# A nanobody against an archaeal DUF424 protein

An exposed-looking phenylalanine near the end of the chain marks the site on this target, a DUF424 domain-containing protein from unclassified archaea. It lies on a strand, in a surface of hydrophobic side chains bordered by glutamates and a glycine-rich loop.

Target sequence: MHGLRRQVPHKNMIFSKTHKSGNELLLSACDSSLIGSKLTNGEGGVIEVSENFYGNTETTPEQLLILIRSATIVNLLGQETIKAAAENKICTPENIITIQGVPHAQIFRIF

Starting nanobody: QVQLVESGGGSVQAGGSLRLSCAASGRTDRLILTAWFRQAPGKERENVAVIFKEGGRTYYAESVKGRFTISRDNAKNTVYLQMNSLKPEDTAVYYCAAKSYLNSFEFTADTFDYWGQGTQVTVSS

All structures and binding effects described here are predicted by computation, and none has been measured. Numbering runs sequentially along each chain and follows no antibody scheme.

That phenylalanine, the target's Phe108, meets the binder's Ile32 in CDR1 and Phe52 in CDR2, while CDR3 reaches from the target's Ile47 to its Leu26 and Ile73. Each variant is built on and compared with the incumbent, the best design so far.

## The CDR3 loop and its neighbors

D29S/F105W/D113A leaves predicted affinity about level, and the starting design stays. The binder's Trp105 covers the target's Ser21, Glu24 and Ile73 as phenylalanine did, but loses Leu26. Binder position 29 makes no steady contact either way, and 113 only grazes the target.

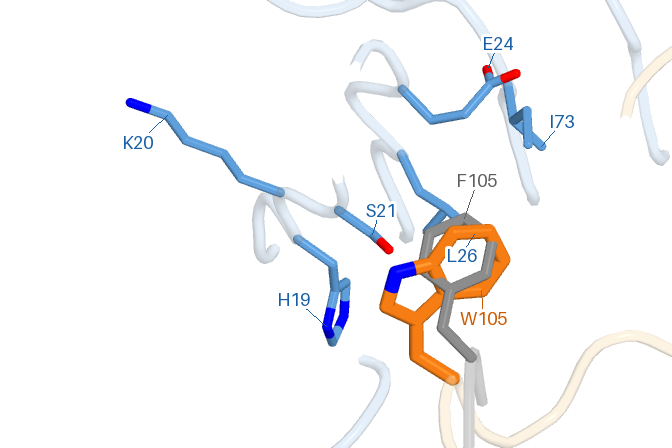
F105W beside the target's Ser21, Glu24, Leu26 and Ile73, with the old side chain gray, the new one orange and target residues blue. Only one of the repeated predictions is pictured each time, with dashes for its possible hydrogen bonds; the text follows the consensus of the predictions, so the two can differ.

With F52S/Y101R/S104R, predicted affinity falls sharply. The binder gives up aromatic rings that rested on the target's Phe108 and Ile47, and no reliable pose emerges. Polar and charged groups plausibly suit these hydrophobic partners badly, though the mutations cannot be judged separately.

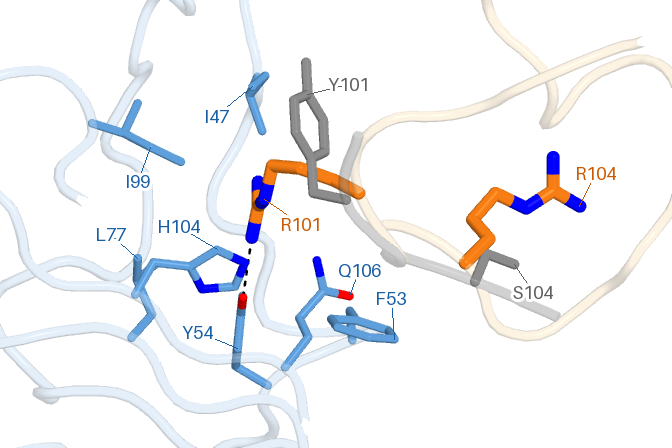
Y101R and S104R near the target's Ile47, Phe53, Tyr54 and Ile99.

Y101L/L102F/N103A also brings a large predicted loss, with no dependable binding geometry. In the incumbent, the binder's Leu102 lies against the target's Leu26 and Ile73 while its backbone hydrogen-bonds to Asn75 and Gln106. Reshaping this closely held stretch may spoil its fit.

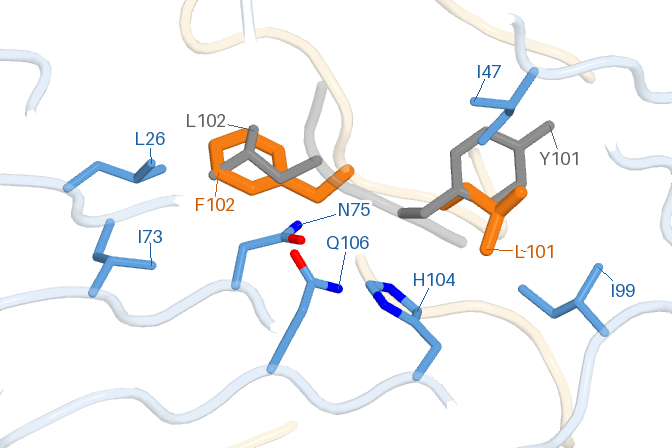
Y101L and L102F among the target's Leu26, Ile47, Ile73, Asn75 and Gln106.

## CDR1 and CDR2 around Phe108

R30K/I32V/G55Y is a poorer predicted binder. The binder's Val32, shorter than isoleucine, leaves the target's Phe108 and only brushes Gln106, while Lys30 remains marginal. Its new Tyr55 does reach the target's Phe108 and Ile110, but the backbone hydrogen bond from binder Ser100 to target Gln106 disappears. The added packing apparently does not make up for the losses.

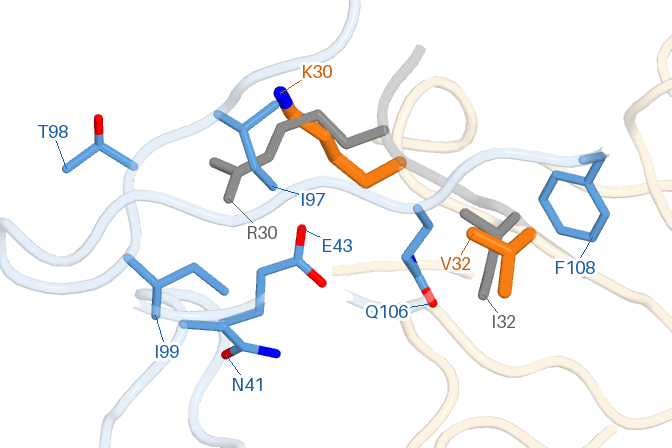
I32V and R30K near the target's Glu43, Ile97, Gln106 and Phe108.

## From Phe53 across to Glu24

N103D alone has no clear predicted effect and is not kept. The binder's asparagine rested against the target's Phe53, which the similarly shaped aspartate merely skims. That contact seems to contribute little here.

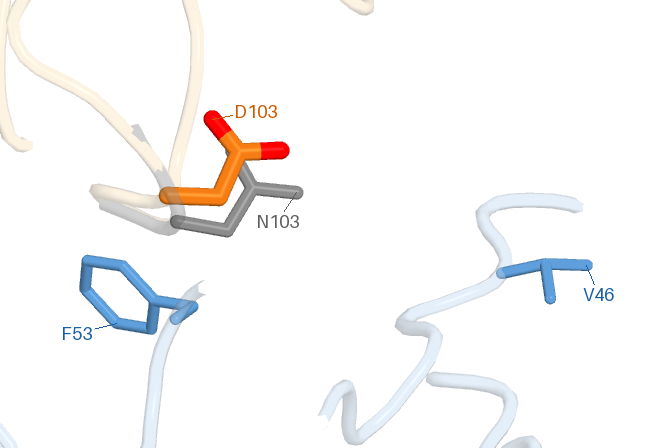
N103D beside the target's Val46 and Phe53.

F52L/Y101M/F105Y is computed to be strongly unfavorable. The binder loses the rings facing the target's Phe108 and Ile47 and adds a hydroxyl to the ring facing Leu26 and Ile73. Hydrophobic replacements alone may not be enough, but without a trustworthy pose the cause stays open.

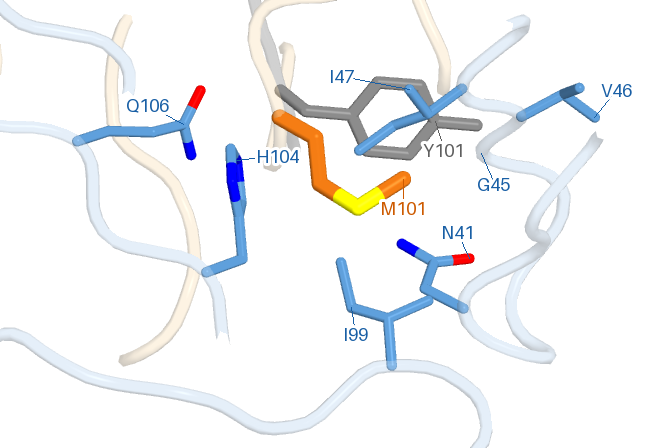
Y101M near the target's Asn41, Val46, Ile47 and Ile99.

For Y101P/D113F, the predicted effect is strongly negative, and again the binder finds no convincing placement. Proline removes the ring that met the target's Ile47 and constrains the CDR3 backbone. Phenylalanine adds bulk where the binder's Asp113 hardly met the target's Gly45 and Val46. Either could be responsible.

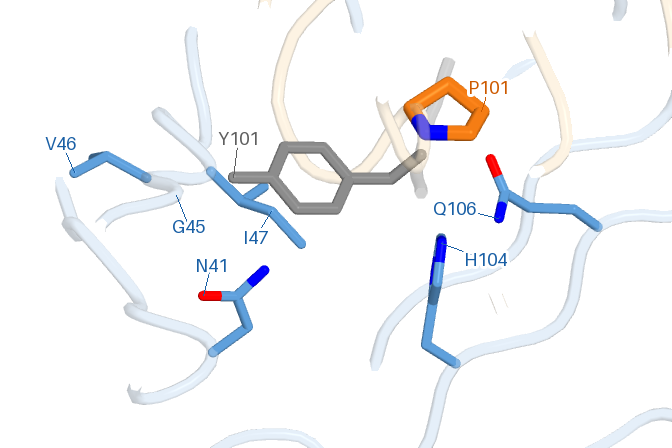
Y101P, laid onto the earlier design's pose, near the target's Gly45, Val46 and Ile47.

Predicted affinity falls with Y59F/S104K/Y114F. The binder's Phe114 still touches the target's Glu43 but lacks the hydroxyl that could hydrogen-bond to it. Binder Phe59 settles against target Glu24, and Lys104 stays peripheral. Presenting plain rings to carboxylates may be a poor trade.

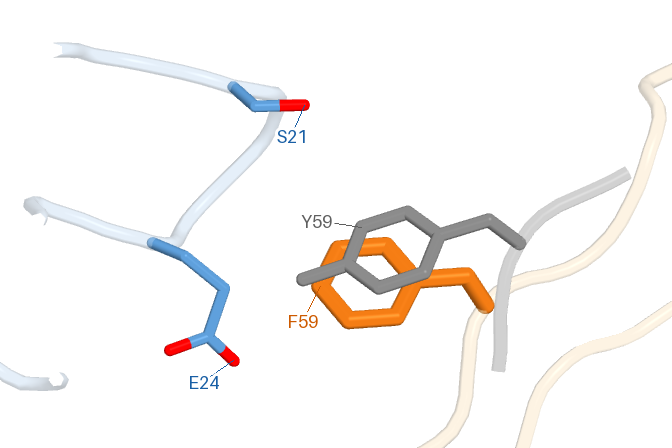
Y59F beside the target's Ser21 and Glu24.

F105W on its own makes little predicted difference, so the incumbent stands. The larger ring retains the target's Ser21, Glu24, Leu26 and Ile73 and extends to His19, while the binder's Leu102 slips off Ile73. Gain and loss may roughly cancel.

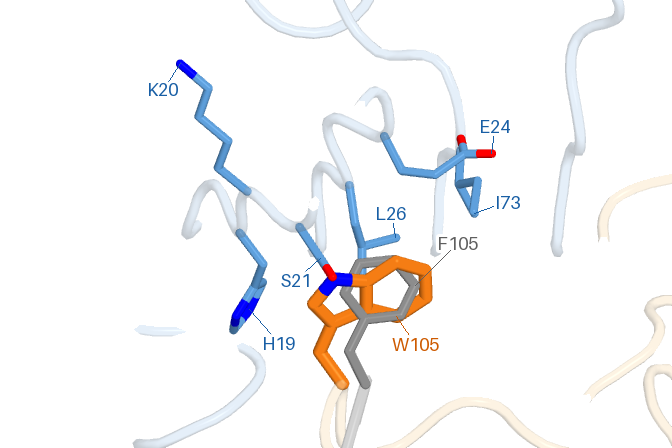
F105W against the target's His19, Ser21, Glu24, Leu26 and Ile73.

## CDR3 along the Gly45 to Glu48 stretch

S100R/N103D/F105W gives a predicted gain and becomes the incumbent. The binder's Arg100 lies against the target's Gly45, though the backbone bond that Ser100 made to Gln106 is gone. Binder Asp103 shifts from the target's Phe53 to Ile47 and hydrogen-bonds to the backbone of Glu48. Binder Trp105 reaches His19, and Tyr101 gains Ile97. Since N103D and F105W were each neutral alone, the benefit probably comes from the arginine or from the combination.

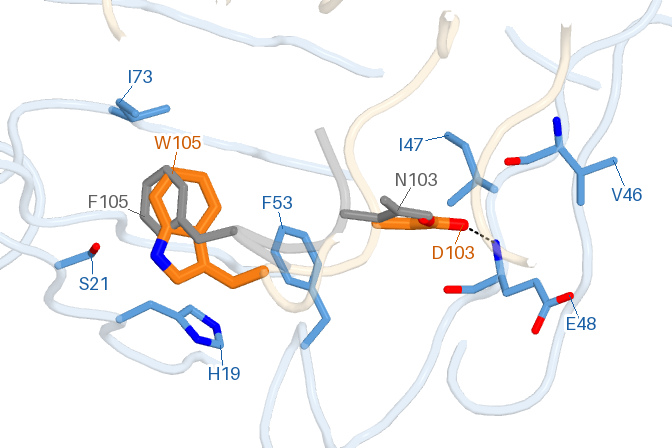
F105W and N103D with the target's His19, Ser21, Ile47, Glu48, Phe53 and Ile73.

G55Y/Y101F/D103Y is a much poorer predicted binder. The binder's Phe101 keeps the target's Ile47, Ile97 and Ile99 but moves from Gly45 and Val46 toward Asn41, His104 and Gln106. Binder Tyr103 forfeits the bond to the target's Glu48 backbone. Binder Tyr55 again meets Phe108 and Ile110, while Arg57 loses Ile73 and Phe108. The lost polar groups and disturbed CDR2 packing are both plausible costs.

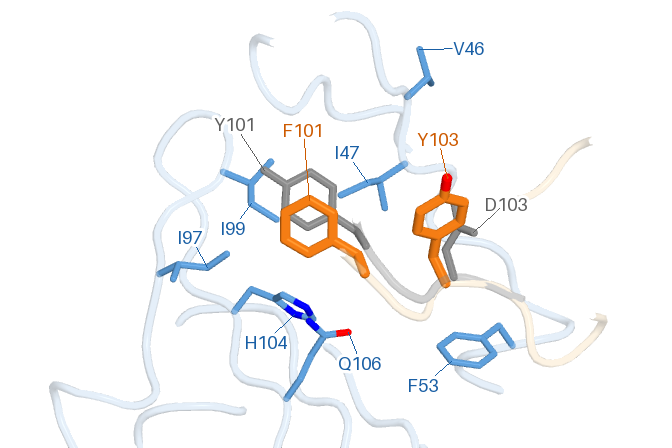
Y101F and D103Y near the target's Val46, Ile47, Ile97, Ile99 and Gln106.

A large predicted loss follows Y59D/Y101L. The binder's Tyr101 spanned the target's Gly45, Val46, Ile47, Ile97 and Ile99, whereas leucine reaches only Ile47 and Ile99. Underfilling this patch is a likely cause. Binder Asp59 scarcely touches the target, though it adds negative charge in the vicinity of Glu24.

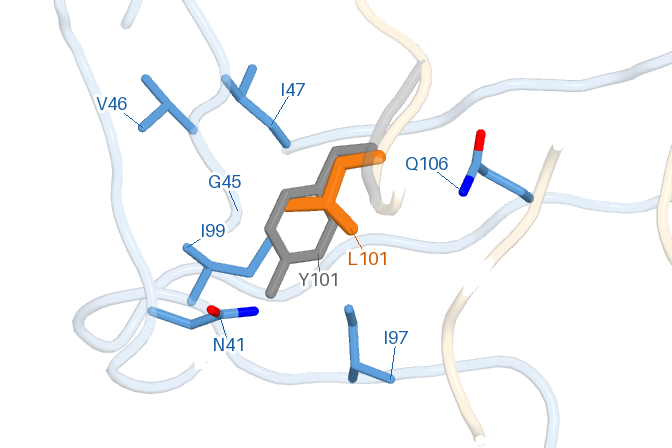
Y101L among the target's Gly45, Val46, Ile47, Ile97 and Ile99.

R30M/G55K/R100G is computed to be unfavorable. Glycine at binder position 100 abandons the target's Gly45, and Met30 has only a light touch on Ile97. The binder's Lys55 reaches Phe108 and Ile110, but its Ile32 and Arg57 lose Phe108 and Ile73, respectively. As before, a side chain at 55 accompanies lost packing nearby.

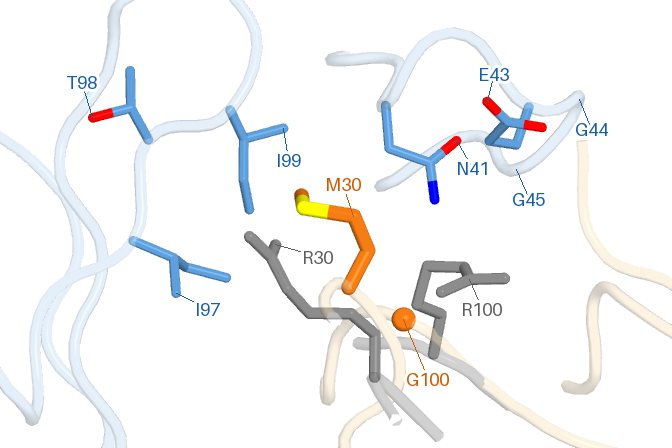
R100G and R30M near the target's Glu43, Gly45 and Ile97.

Predicted affinity falls steeply for Y101N/D103G. The binder's small, polar Asn101 retains only Ile47 of the target's hydrophobic patch, and Gly103 loses both Ile47 and the Glu48 backbone bond. Together they strip much of this side of the interface.

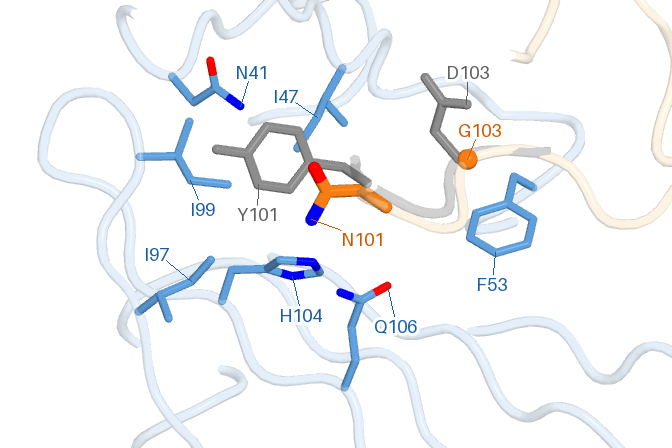
Y101N and D103G near the target's Ile47, Phe53, Ile97 and Ile99.

E54N/D103G has a strongly negative predicted effect and yields no credible pose. In the incumbent, the binder's Glu54 leans on the target's Phe108, and Asp103 holds Ile47 and the Glu48 backbone. Glycine may also loosen CDR3, but its share of the loss is not isolated.

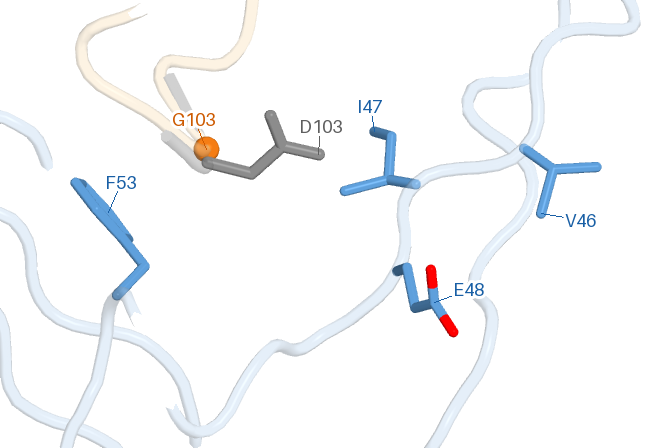
D103G beside the target's Val46, Ile47, Glu48 and Phe53.

## The Ile97 edge and the two glutamates

With R30G, predicted affinity rises, and this variant is the new incumbent. The binder's Arg30 lay against the target's Ile97, whereas glycine makes no steady contact, and binder Tyr114 picks up the target's Gly44. The contacts do not readily explain the gain. Removing a charge beside a hydrophobic residue, or freeing CDR1, might help.

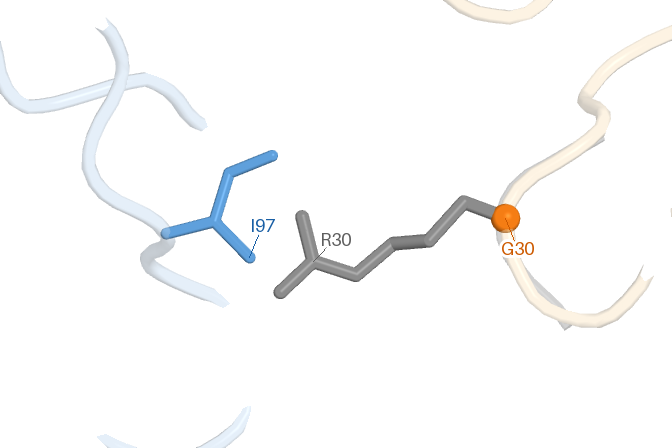
R30G near the target's Ile97.

R57E produces a predicted loss. The binder's arginine formed a salt bridge with the target's Glu24, hydrogen-bonded to the backbone of Thr72 and Arg109, and lay across Ile73 and Phe108. Glutamate keeps only the contact with Glu24, now between like charges. This single mutation argues for a long, positive hydrogen-bond donor here.

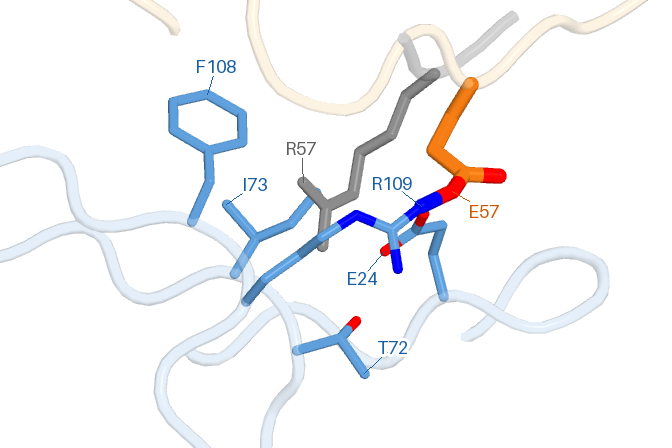
R57E among the target's Glu24, Thr72, Ile73, Phe108 and Arg109.

T58I/D113A is computed to be favorable and takes over as incumbent. Binder position 58 has no steady contact before or after, and Ala113 only brushes the target's Gly44, where aspartate pressed on Gly45. Elsewhere, the binder's Arg100 gains a backbone bond to Gln106, Tyr101 reaches His104, and Trp105 hydrogen-bonds to Ser21. Removing an acid near the target's Glu43 may help, but D113A was also part of a neutral variant, so the credit is uncertain.

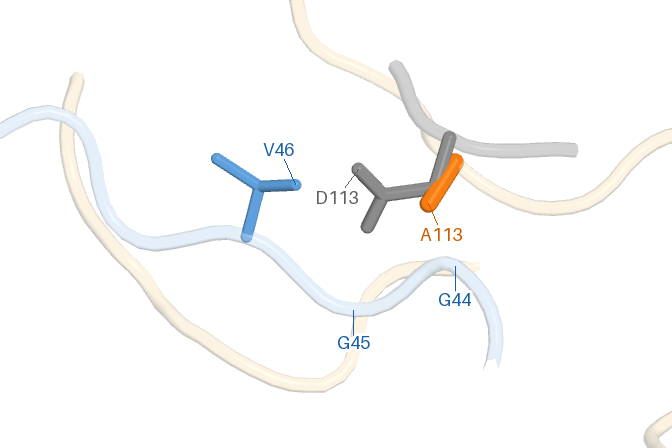
D113A beside the target's Gly44, Gly45 and Val46.

R100H is a poorer predicted binder and is set aside. In the incumbent, the binder's Arg100 forms a salt bridge with the target's Glu43. Histidine, shorter and mostly uncharged, keeps the backbone bond to Gln106 but loses that bridge, which probably accounts for the drop.

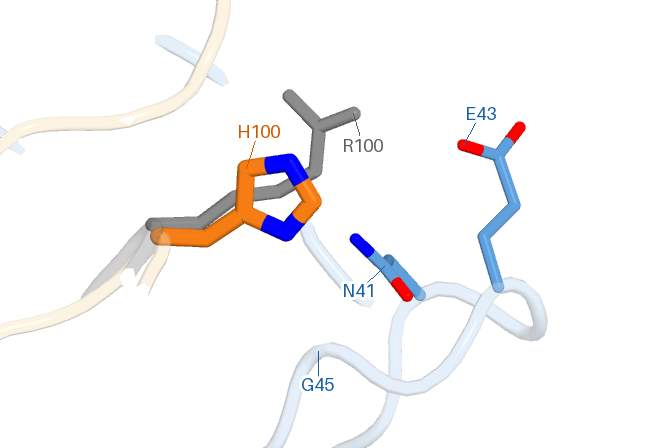
R100H near the target's Asn41, Glu43 and Gly45.

## What the target wants

The best design carries R30G/T58I/S100R/N103D/F105W/D113A. It is a far better predicted binder than the starting nanobody, and its interface is modelled with confidence.

Final nanobody: QVQLVESGGGSVQAGGSLRLSCAASGRTDGLILTAWFRQAPGKERENVAVIFKEGGRIYYAESVKGRFTISRDNAKNTVYLQMNSLKPEDTAVYYCAAKRYLDSWEFTADTFAYWGQGTQVTVSS

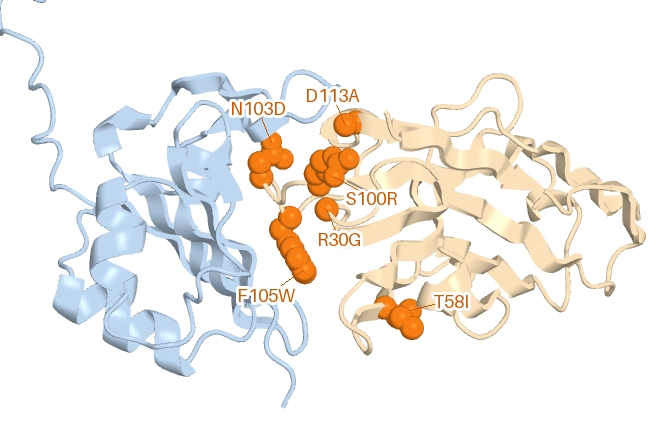
The whole final complex, with the target pale blue, the binder pale orange and the side chains that differ from the start as orange spheres.

The predictions favor arginines at binder positions 57 and 100, paired with the target's Glu24 and Glu43. Single mutations support both.

Between them, the models favor a closely fitted CDR3. The binder's Tyr101 covers the target's Ile47, Ile97 and Ile99 and hydrogen-bonds to Asn41. Every variant replacing it shows a large predicted loss, although none changes it alone. Binder Leu102 sits on Leu26 and Phe53, with its backbone bonded to Asn75 and Gln106, and Asp103 engages the target's Glu48 backbone. Binder position 105 accepts phenylalanine or tryptophan over the target's Ser21 and Ile73. The binder's Ile32, Phe52 and Glu54 surround the target's Phe108 and appear worth keeping.

At the binder's margins, the predictions favor glycine at 30 and, as a pair, isoleucine at 58 with alanine at 113. They count against an acid at 57 or histidine at 100. Less directly, they discourage replacing Tyr101, putting glycine at 103, or adding a large side chain at 55, where extra contacts never come with a predicted gain.